User: The target is an HPt domain-containing protein from Sphingobacterium: MSKYLYIQPDLIKNNMFGDDQMIKTFIGMYLTHCQTDFNNLSQAVEQQDLAEISSKAHHMKPTMAYIGAKELHVQFQVLETAARRGTDLALILPLFHDLKKQFNHVMMELDHFYSSLS

The starting binder is a nanobody, numbered sequentially along its chain: QVQLQESGGGLVQAGGSLRLSCTASGRIFSTLTMGWFRQAPGKEREFVATVLMSDGYTDYADSVKGRFTISRDNAKNTVYLQMNSLKPEDTAVYYCAALVRIDRRYFYLEDYWGQGTQVTVSS

In silico complex, binder last:
């Protein structure tokens, strides 16, 4: 059974030429950066600011592509589009709940991958 | 296109119950969220309940928590609103709403609203 449902370790390794120490350094910095960016999105949701929700969701998309988190990339796109269209916040909030769950799973996978590199 | 068909409204005495249903049909790739909103005469439309169609996560307005239950049948693109312990202040036109994705390749999202079903709670 695959250990990784949401990220693509082969893509990450190819980007770092298979160098475990380089990969580990990158993932460590990436985990911190992504968490900060997601916290900014969470704050926009808490503030019920549709423009900021759209902007922060947009910002998250390239960071998901780099680690091969394709489904999460789709979820950020859906959230961005719904917020940009001015969709009623009550219809948007369940999307963020689901997105937060998957984001946390992706971060757990990255942390596990990070720990496996020794 | 996409159409929402509501049913189940009517007249009921205070303390009674009603069950609303709403089915989304048409050219839908996926249904993301569905929910219920209501509008009493002279008031703005207000949120009642929503459900995430993929896993059933729900949210409720404070005024209906404990009395109303939203549920879904994802295979039928259908949601239900079980309304118990109804009060005269629940009297309103109840609108179904859905956020759908209409194309797999393009993230075209559309929100659709039903025509509404009247719920009248007499004292």
């Amino acid at each position: 059974m695959s250990k990784y449902l949401y990220i693509q370790p082969d893509l990450i390794k190819n980007n770092m030429f298979g160098d475990d120490q380089m990969i580990k350094t990158f993932i460590g910095m990436y985990l911190t950066h992504c968490q900060t960016d997601f916290n900014n999105l969470s704050q926009a949701v808490e503030q019920q600011d549709l423009a900021e929700i759209s902007s922060k969701a947009h910002h998250m998309k390239p960071t998901m592509a780099y680690i091969g988190a394709k489904e999460l990339h789709v979820q950020f796109q859906v959230l961005e589009t719904a917020a940009r269209r001015g969709t009623d916040l009550a219809l948007i909030l369940p999307l963020f709940h689901d997105l937060k769950k998957q984001f946390n799973h992706v971060m757990m996978e990255l942390d596990h991958f990070y720990s496996s590199l020794s | 296109q996409v159409q929402l068909q509501e049913s189940g409204g009517g007249l009921v005495q205070a303390g009674g119950s009603l069950r609303l249903s709403c089915t989304a049909s048409g050219r839908i790739f996926s249904t993301l969220t569905m929910g219920w909103f209501r509008q009493a005469p002279g008031k703005e439309r207000e949120f009642v309940a929503t459900v995430l169609m993929s896993d059933g996560y729900t949210d409720y307005a404070d005024s209906v928590k404990g009395r109303f239950t939203i549920s879904r049948d994802n295979a039928k693109n259908t949601v239900y609103l079980q309304m118990n312990s109804l009060k005269p202040e629940d009297t309103a036109v109840y609108y179904c709403a859905a956020l759908v994705r209409i194309d797999r390749r393009y993230f075209y999202l559309e929100d659709y609203w039903g025509q509404g079903t009247q719920v009248t709670v007499s004292s």

Where does it sit?

Expert: On a mostly helical surface. The binder's CDR3 covers target Val74 to Thr87, while CDR1, CDR2 and framework Phe37 and Phe47 gather around target Ala90, Leu91, Pro94 and Leu95. All structures and changes in binding here are predictions, not measurements. Each candidate is compared with its parent, the best binder so far.

User: What do Thr33Ser and Leu99Thr do?

Expert: They are predicted to destabilize the complex greatly. In CDR1, serine keeps threonine's hydrogen bond to the target's Leu91 backbone but loses its packing against Leu91, Pro94 and Leu95. In CDR3, Thr99 only grazes target Thr87, which binder Asp111 now engages. Both edits remove nonpolar surface, probably leaving this patch poorly covered.

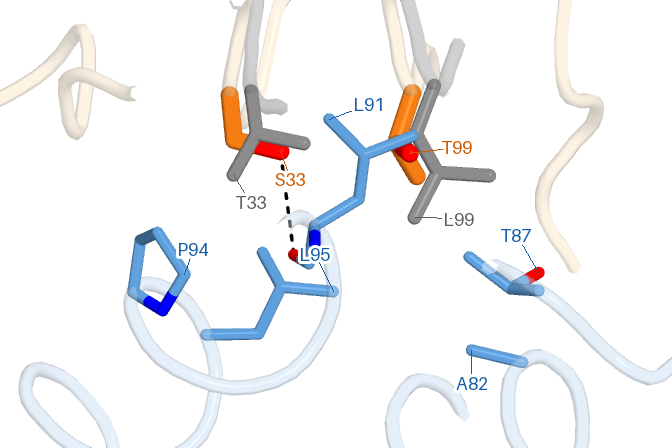
Thr33Ser and Leu99Thr near target Thr87, Leu91, Pro94 and Leu95, with old side chains gray, new ones orange and target residues blue. Here and below, any dashes link polar atoms that lie close in one sampled model; the discussion ignores those that don't recur across predictions.

User: And Ala97Met, Leu99Trp and Leu109Val?

Expert: The calculation strongly disfavors them, and no reliable binding geometry emerges. Binder Ala97 and Leu99 touch target Leu91 and Thr87 in the parent, so larger replacements may crowd that spot.

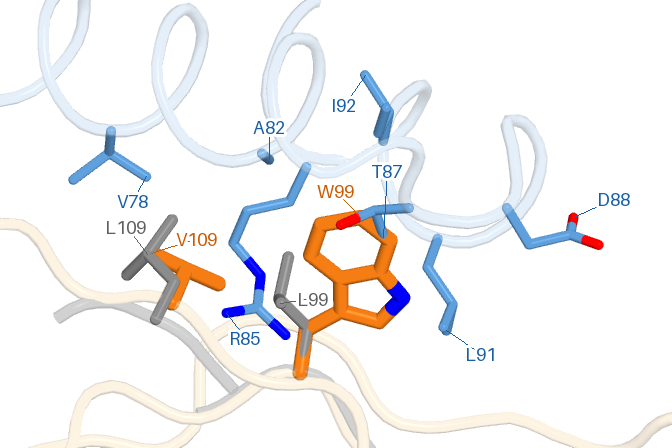
Leu99Trp and Leu109Val laid onto the parent's pose, near target Val78, Thr87 and Leu91.

User: What about Leu32Ile, Gly35Leu, Phe107Arg and Leu109Asp?

Expert: These are expected to hurt badly, leaving the pose uncertain. The parent's Phe107 and Leu109 both cover target Val78, and charged groups plausibly suit that greasy surface poorly.

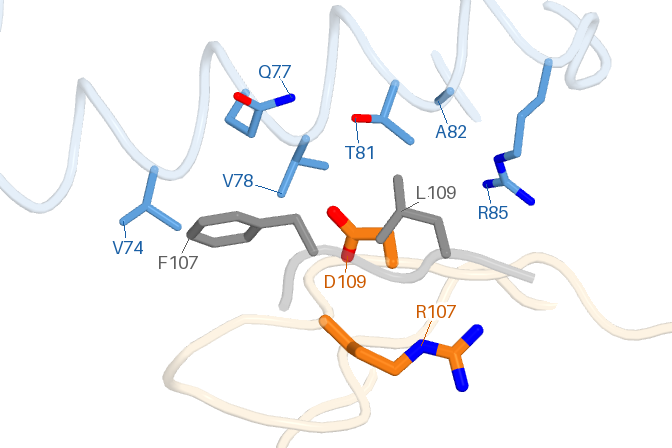
Leu109Asp and Phe107Arg near target Val74, Val78 and Ala82.

User: Leu32Glu, Gly35Phe, Tyr57His and Leu109Gln?

Expert: They are heavily disfavored, again without a dependable pose. Polar side chains replace binder leucines that contact target Leu95 and Val78, and Phe35 may lack room near target Leu91.

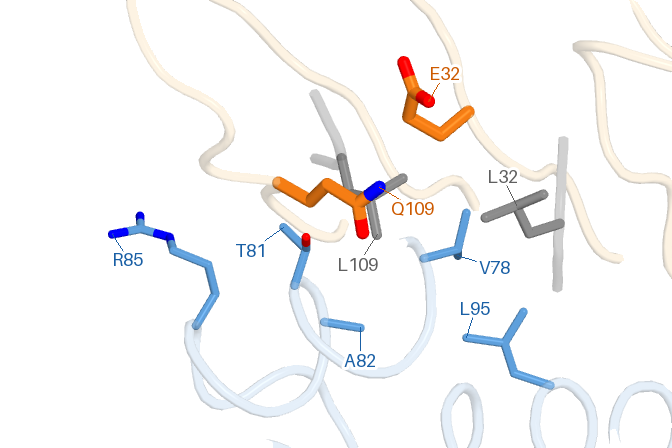
Leu109Gln and Leu32Glu near target Val78, Ala82 and Leu95.

User: How do Ser54Gly and Asp111Asn fare?

Expert: A large destabilization is predicted. Binder position 54 has no lasting contact either way, and 111 stays marginal. Elsewhere, binder Leu52 gains target Leu95, while Ala97 loses target Leu91 and Phe107 loses target Val74. These shifts hardly explain the size of the drop.

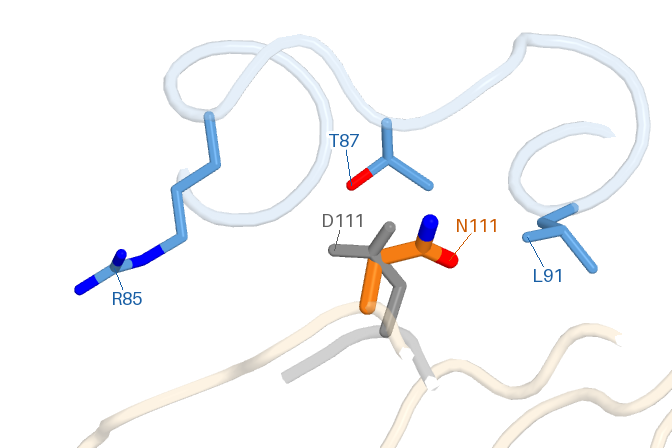
Asp111Asn near target Arg85, Thr87 and Leu91.

User: Thr50Lys, Tyr57His, Ala97Trp and Asp111Lys?

Expert: The set is expected to hurt severely, and its placement is unresolved. Long or bulky residues may not fit where binder Thr50 and Ala97 meet target Ala90 and Leu91.

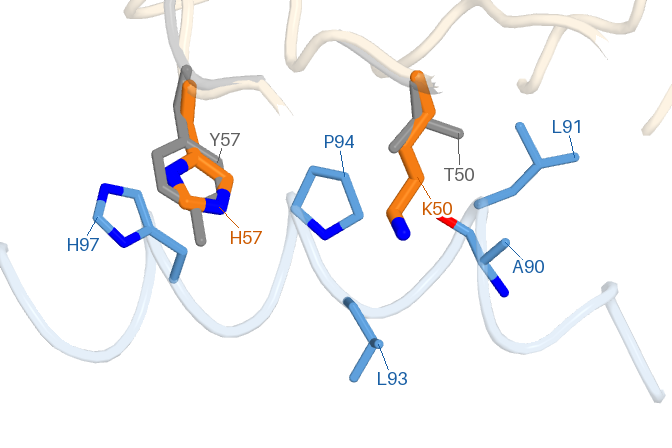
Thr50Lys and Tyr57His laid onto the parent's pose, near target Ala90, Pro94 and His97.

User: What happens with Tyr57Trp and Phe107Tyr?

Expert: They are predicted to stabilize the complex, and this candidate becomes the parent. In CDR2, Trp57 keeps tyrosine's contacts with target Pro94 and His97 and adds a hydrogen bond to His97. Tyr107 retains only target Gln77, but binder Tyr106 picks up target Val74. Binder Thr50 also gains a hydrogen bond to the target's Ala90 backbone. The added bonds may contribute, though neither edit is isolated.

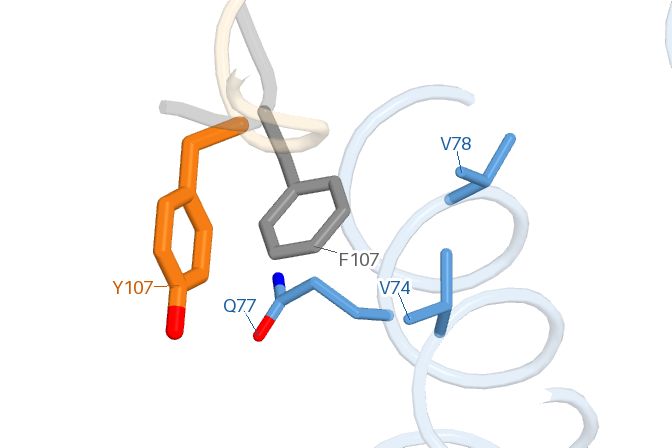
Phe107Tyr near target Val74, Gln77 and Val78.

User: Ile28Thr, Arg101Leu, Tyr106Gly and Leu109Val?

Expert: The calculation favors them, and all are carried forward. Binder Leu101 reaches target Val78, where arginine made no stable contact. Gly106 gives up tyrosine's packing but hydrogen-bonds through its backbone to target Thr81. Val109 still touches target Val78 and Thr81, binder Leu99 gains target Leu91 and Leu95, and Thr28 stays off the interface. Smaller side chains may let CDR3 settle closer.

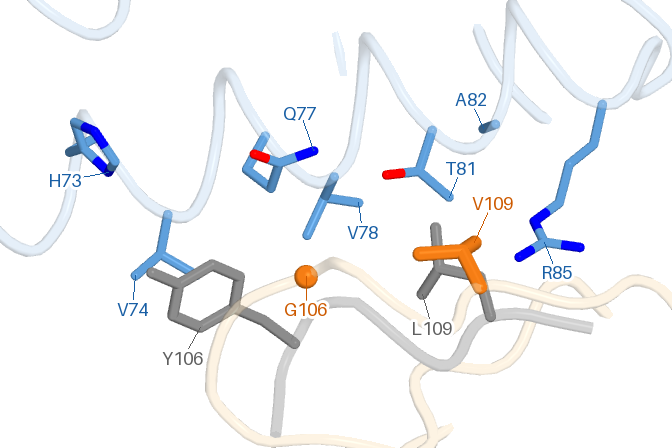
Leu109Val and Tyr106Gly near target Gln77, Val78 and Thr81.

User: Thr31Ile, Thr33Val and Arg105Gln?

Expert: These are expected to help, making a new parent. Val33 loses the hydrogen bond to target Leu91 but touches Leu91, Pro94 and now Leu95. Valine has threonine's shape without the hydroxyl, which plausibly suits this nonpolar patch. Binder positions 31 and 105 contribute little contact before or after. Binder Asp111 gains a salt bridge to target Arg85, while Thr50 loses its hydrogen bond.

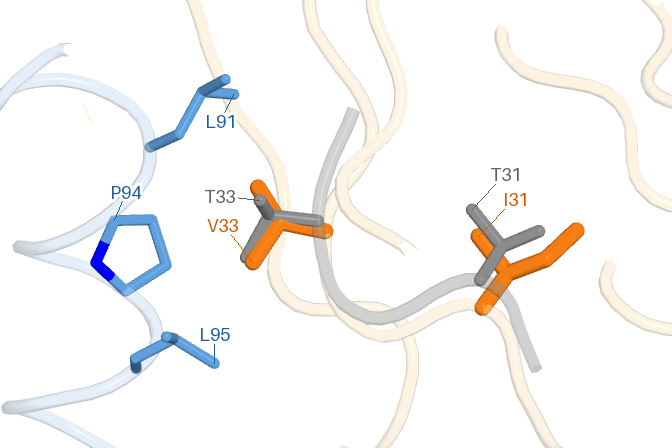
Thr33Val and Thr31Ile, with target Leu91, Pro94 and Leu95.

User: Tyr107Phe and Val109Phe?

Expert: The pair is predicted to destabilize the complex substantially. Phe107 still meets target Gln77, but Phe109 trades target Val78 for Ala82 and Arg85. Binder Gly106 loses its bond to target Thr81, suggesting that the loop is displaced.

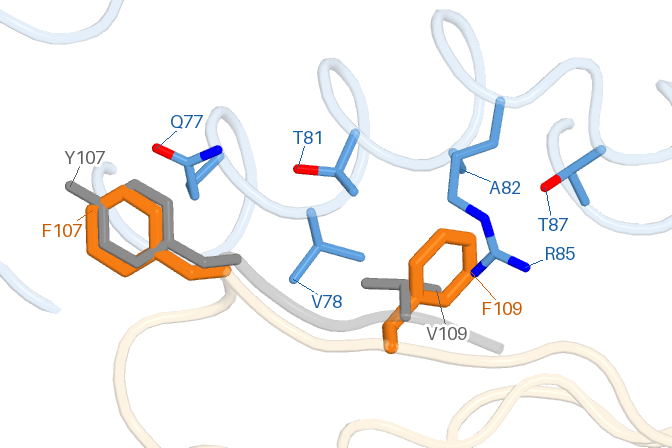
Val109Phe and Tyr107Phe near target Gln77, Thr81 and Arg85.

User: Leu32Phe, Gln105Phe and Gly106Gln?

Expert: They are expected to hurt, though less drastically. Phe32 adds target Val78 to its Leu95 contact, while binder Leu101 loses Val78, so the ring may merely displace a neighbor. Phe105 makes no lasting contact, and the backbone bond from 106 moves from target Thr81 to Gln77.

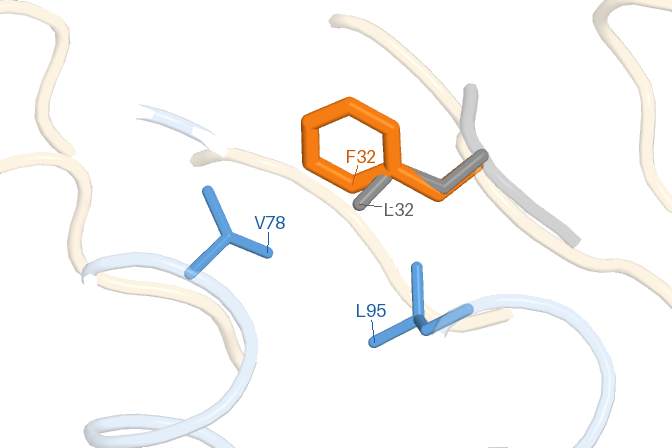
Leu32Phe near target Val78 and Leu95.

User: Val33Phe, Trp57Thr and Leu99Phe?

Expert: The calculation strongly disfavors these and yields no trustworthy pose. Two new rings may compete for space at target Leu91 and Leu95, while threonine probably cannot span target Pro94 and His97 as tryptophan does.

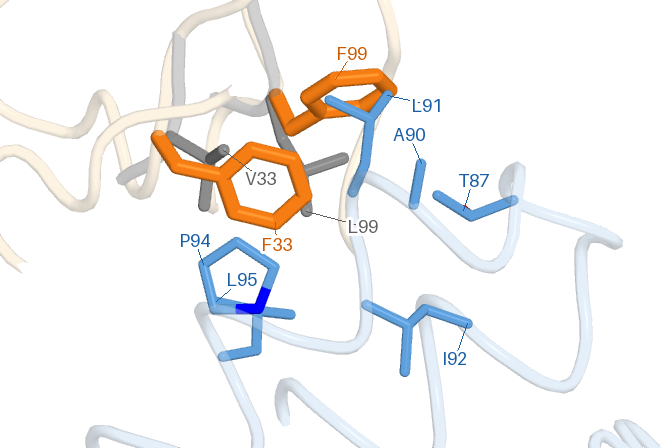
Leu99Phe and Val33Phe laid onto the parent's pose, near target Leu91, Pro94 and Leu95.

User: Trp57Phe, Asp59Val, Val109Tyr and Glu110Gln?

Expert: Marked destabilization is predicted. Phe57 cannot donate the hydrogen bond to target His97, and neutral Gln110 loses the salt bridge to target Arg85. Tyr109 bonds to target Thr87 but leaves Val78, as does binder Leu101. Binder position 59 stays peripheral.

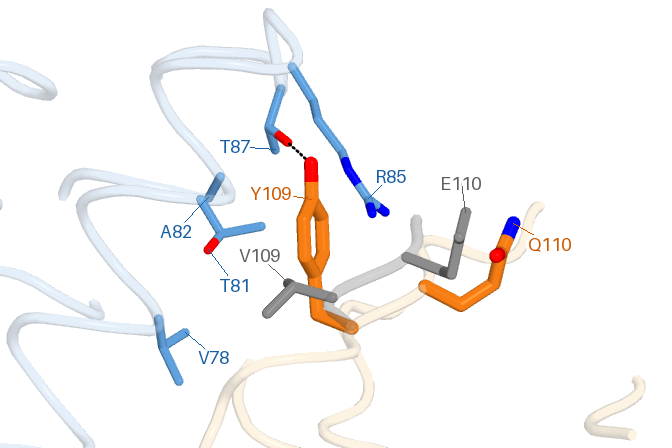
Val109Tyr and Glu110Gln near target Val78, Arg85 and Thr87.

User: Leu99Tyr, Gln105Leu and Glu110Val?

Expert: They are expected to hurt considerably. Tyr99 hydrogen-bonds to target Thr87 but loses Leu91, and Leu105 remains marginal. Neither binder Val110 nor Asp111 pairs with target Arg85, a loss that may outweigh the new bond.

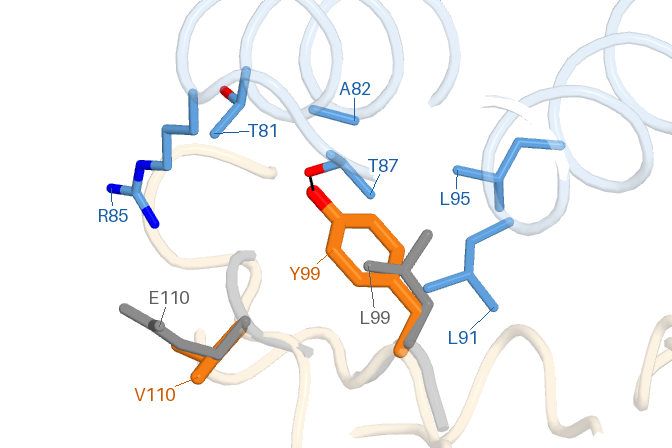
Leu99Tyr and Glu110Val near target Arg85, Thr87 and Leu91.

User: Trp57Tyr, Gln105Gly, Tyr107Phe and Val109Leu?

Expert: This set is sharply disfavored. Phe107 and Leu109 touch more of the target helix, yet binder Leu99, Leu101 and Gly106 lose their holds on target Leu91, Val78 and Thr81, respectively. Tyr57 loses target Pro94 and the His97 bond, and Gly105 makes no lasting contact. The local gains seem to cost the overall fit.

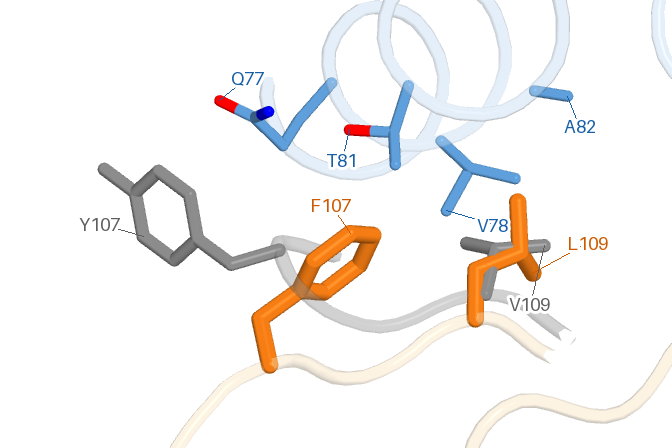
Val109Leu and Tyr107Phe near target Gln77, Val78 and Thr81.

User: Leu52Thr, Leu99Arg and Gly106Tyr?

Expert: They are predicted to destabilize the complex severely, with no credible pose. Arg99 would bring charge to target Leu91 and Leu95, and Thr52 offers target Pro94 less nonpolar surface than leucine does.

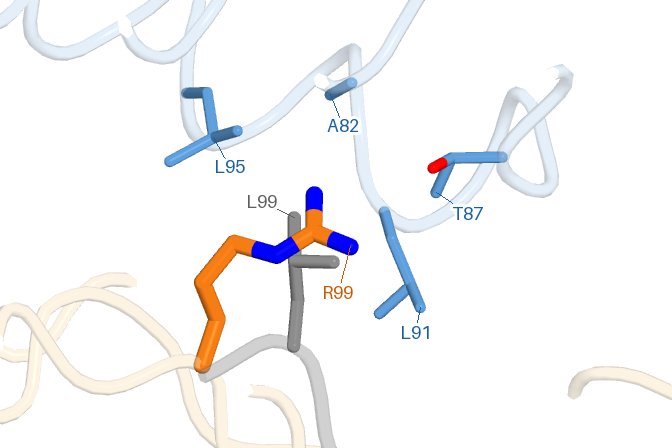
Leu99Arg near target Thr87, Leu91 and Leu95.

User: Val33Phe, Thr50Met and Leu99Tyr?

Expert: These are expected to hurt greatly. Phe33 keeps valine's partners, Met50 reaches target Pro94, and Tyr99 adds target Ala82 and a bond to Thr87. Binder Phe37 loses target Asp88 and Val109 loses target Thr81. Crowding is possible, but the contacts give no clear explanation.

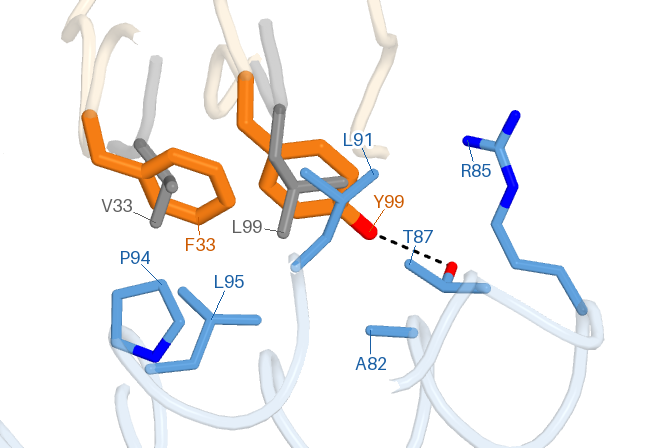
Leu99Tyr and Val33Phe near target Thr87, Leu91 and Leu95.

User: Leu52Val, Leu99Tyr and Gly106Leu?

Expert: The calculation disfavors them heavily and leaves the geometry in doubt. Valine shortens the side chain facing target Pro94 and Asp98, while added bulk at 99 and 106 may disturb CDR3.

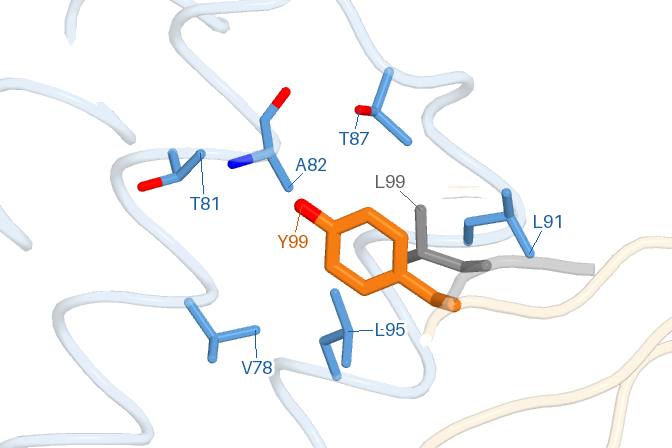
Leu99Tyr near target Thr87, Leu91 and Leu95.

User: Which design comes out best?

Expert: The one carrying Ile28Thr, Thr31Ile, Thr33Val, Tyr57Trp, Arg101Leu, Arg105Gln, Tyr106Gly, Phe107Tyr and Leu109Val. It is predicted to form a far more stable complex than the start, with a confidently modelled interface.

Its sequence is: QVQLQESGGGLVQAGGSLRLSCTASGRTFSILVMGWFRQAPGKEREFVATVLMSDGWTDYADSVKGRFTISRDNAKNTVYLQMNSLKPEDTAVYYCAALVLIDRQGYYVEDYWGQGTQVTVSS

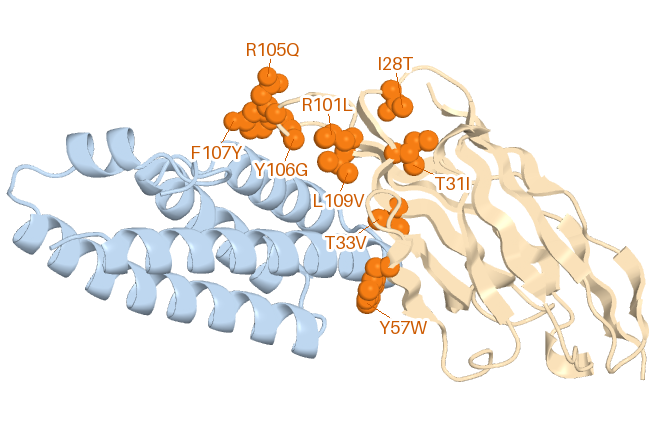
The whole final complex, target pale blue and binder pale orange, with side chains that differ from the start as orange spheres.

User: What does this target want from a binder?

Expert: The predictions favor modest nonpolar side chains at the center: binder Leu32, Val33 and Leu99 over target Leu91 and Leu95, with Phe37 and Phe47 at target Ala90 and Leu52 at Pro94. On the neighboring helix, they favor binder Leu101 and Val109 against target Val78, Gly106 bonding to target Thr81, and Tyr107 beside target Gln77.

At the rim, they favor a ring that donates a hydrogen bond, binder Trp57 at target His97, and acidic partners for the target's positive charges: Glu110 and Asp111 for Arg85, and Asp55 for Lys101.

They disfavor candidates with aromatic bulk at binder positions 33, 99 or 109, charge on the nonpolar patches, or no acid at 110, and every candidate replacing Leu99 fares much worse. Because the edits come in groups, these are patterns across candidates, and no single edit's effect is established.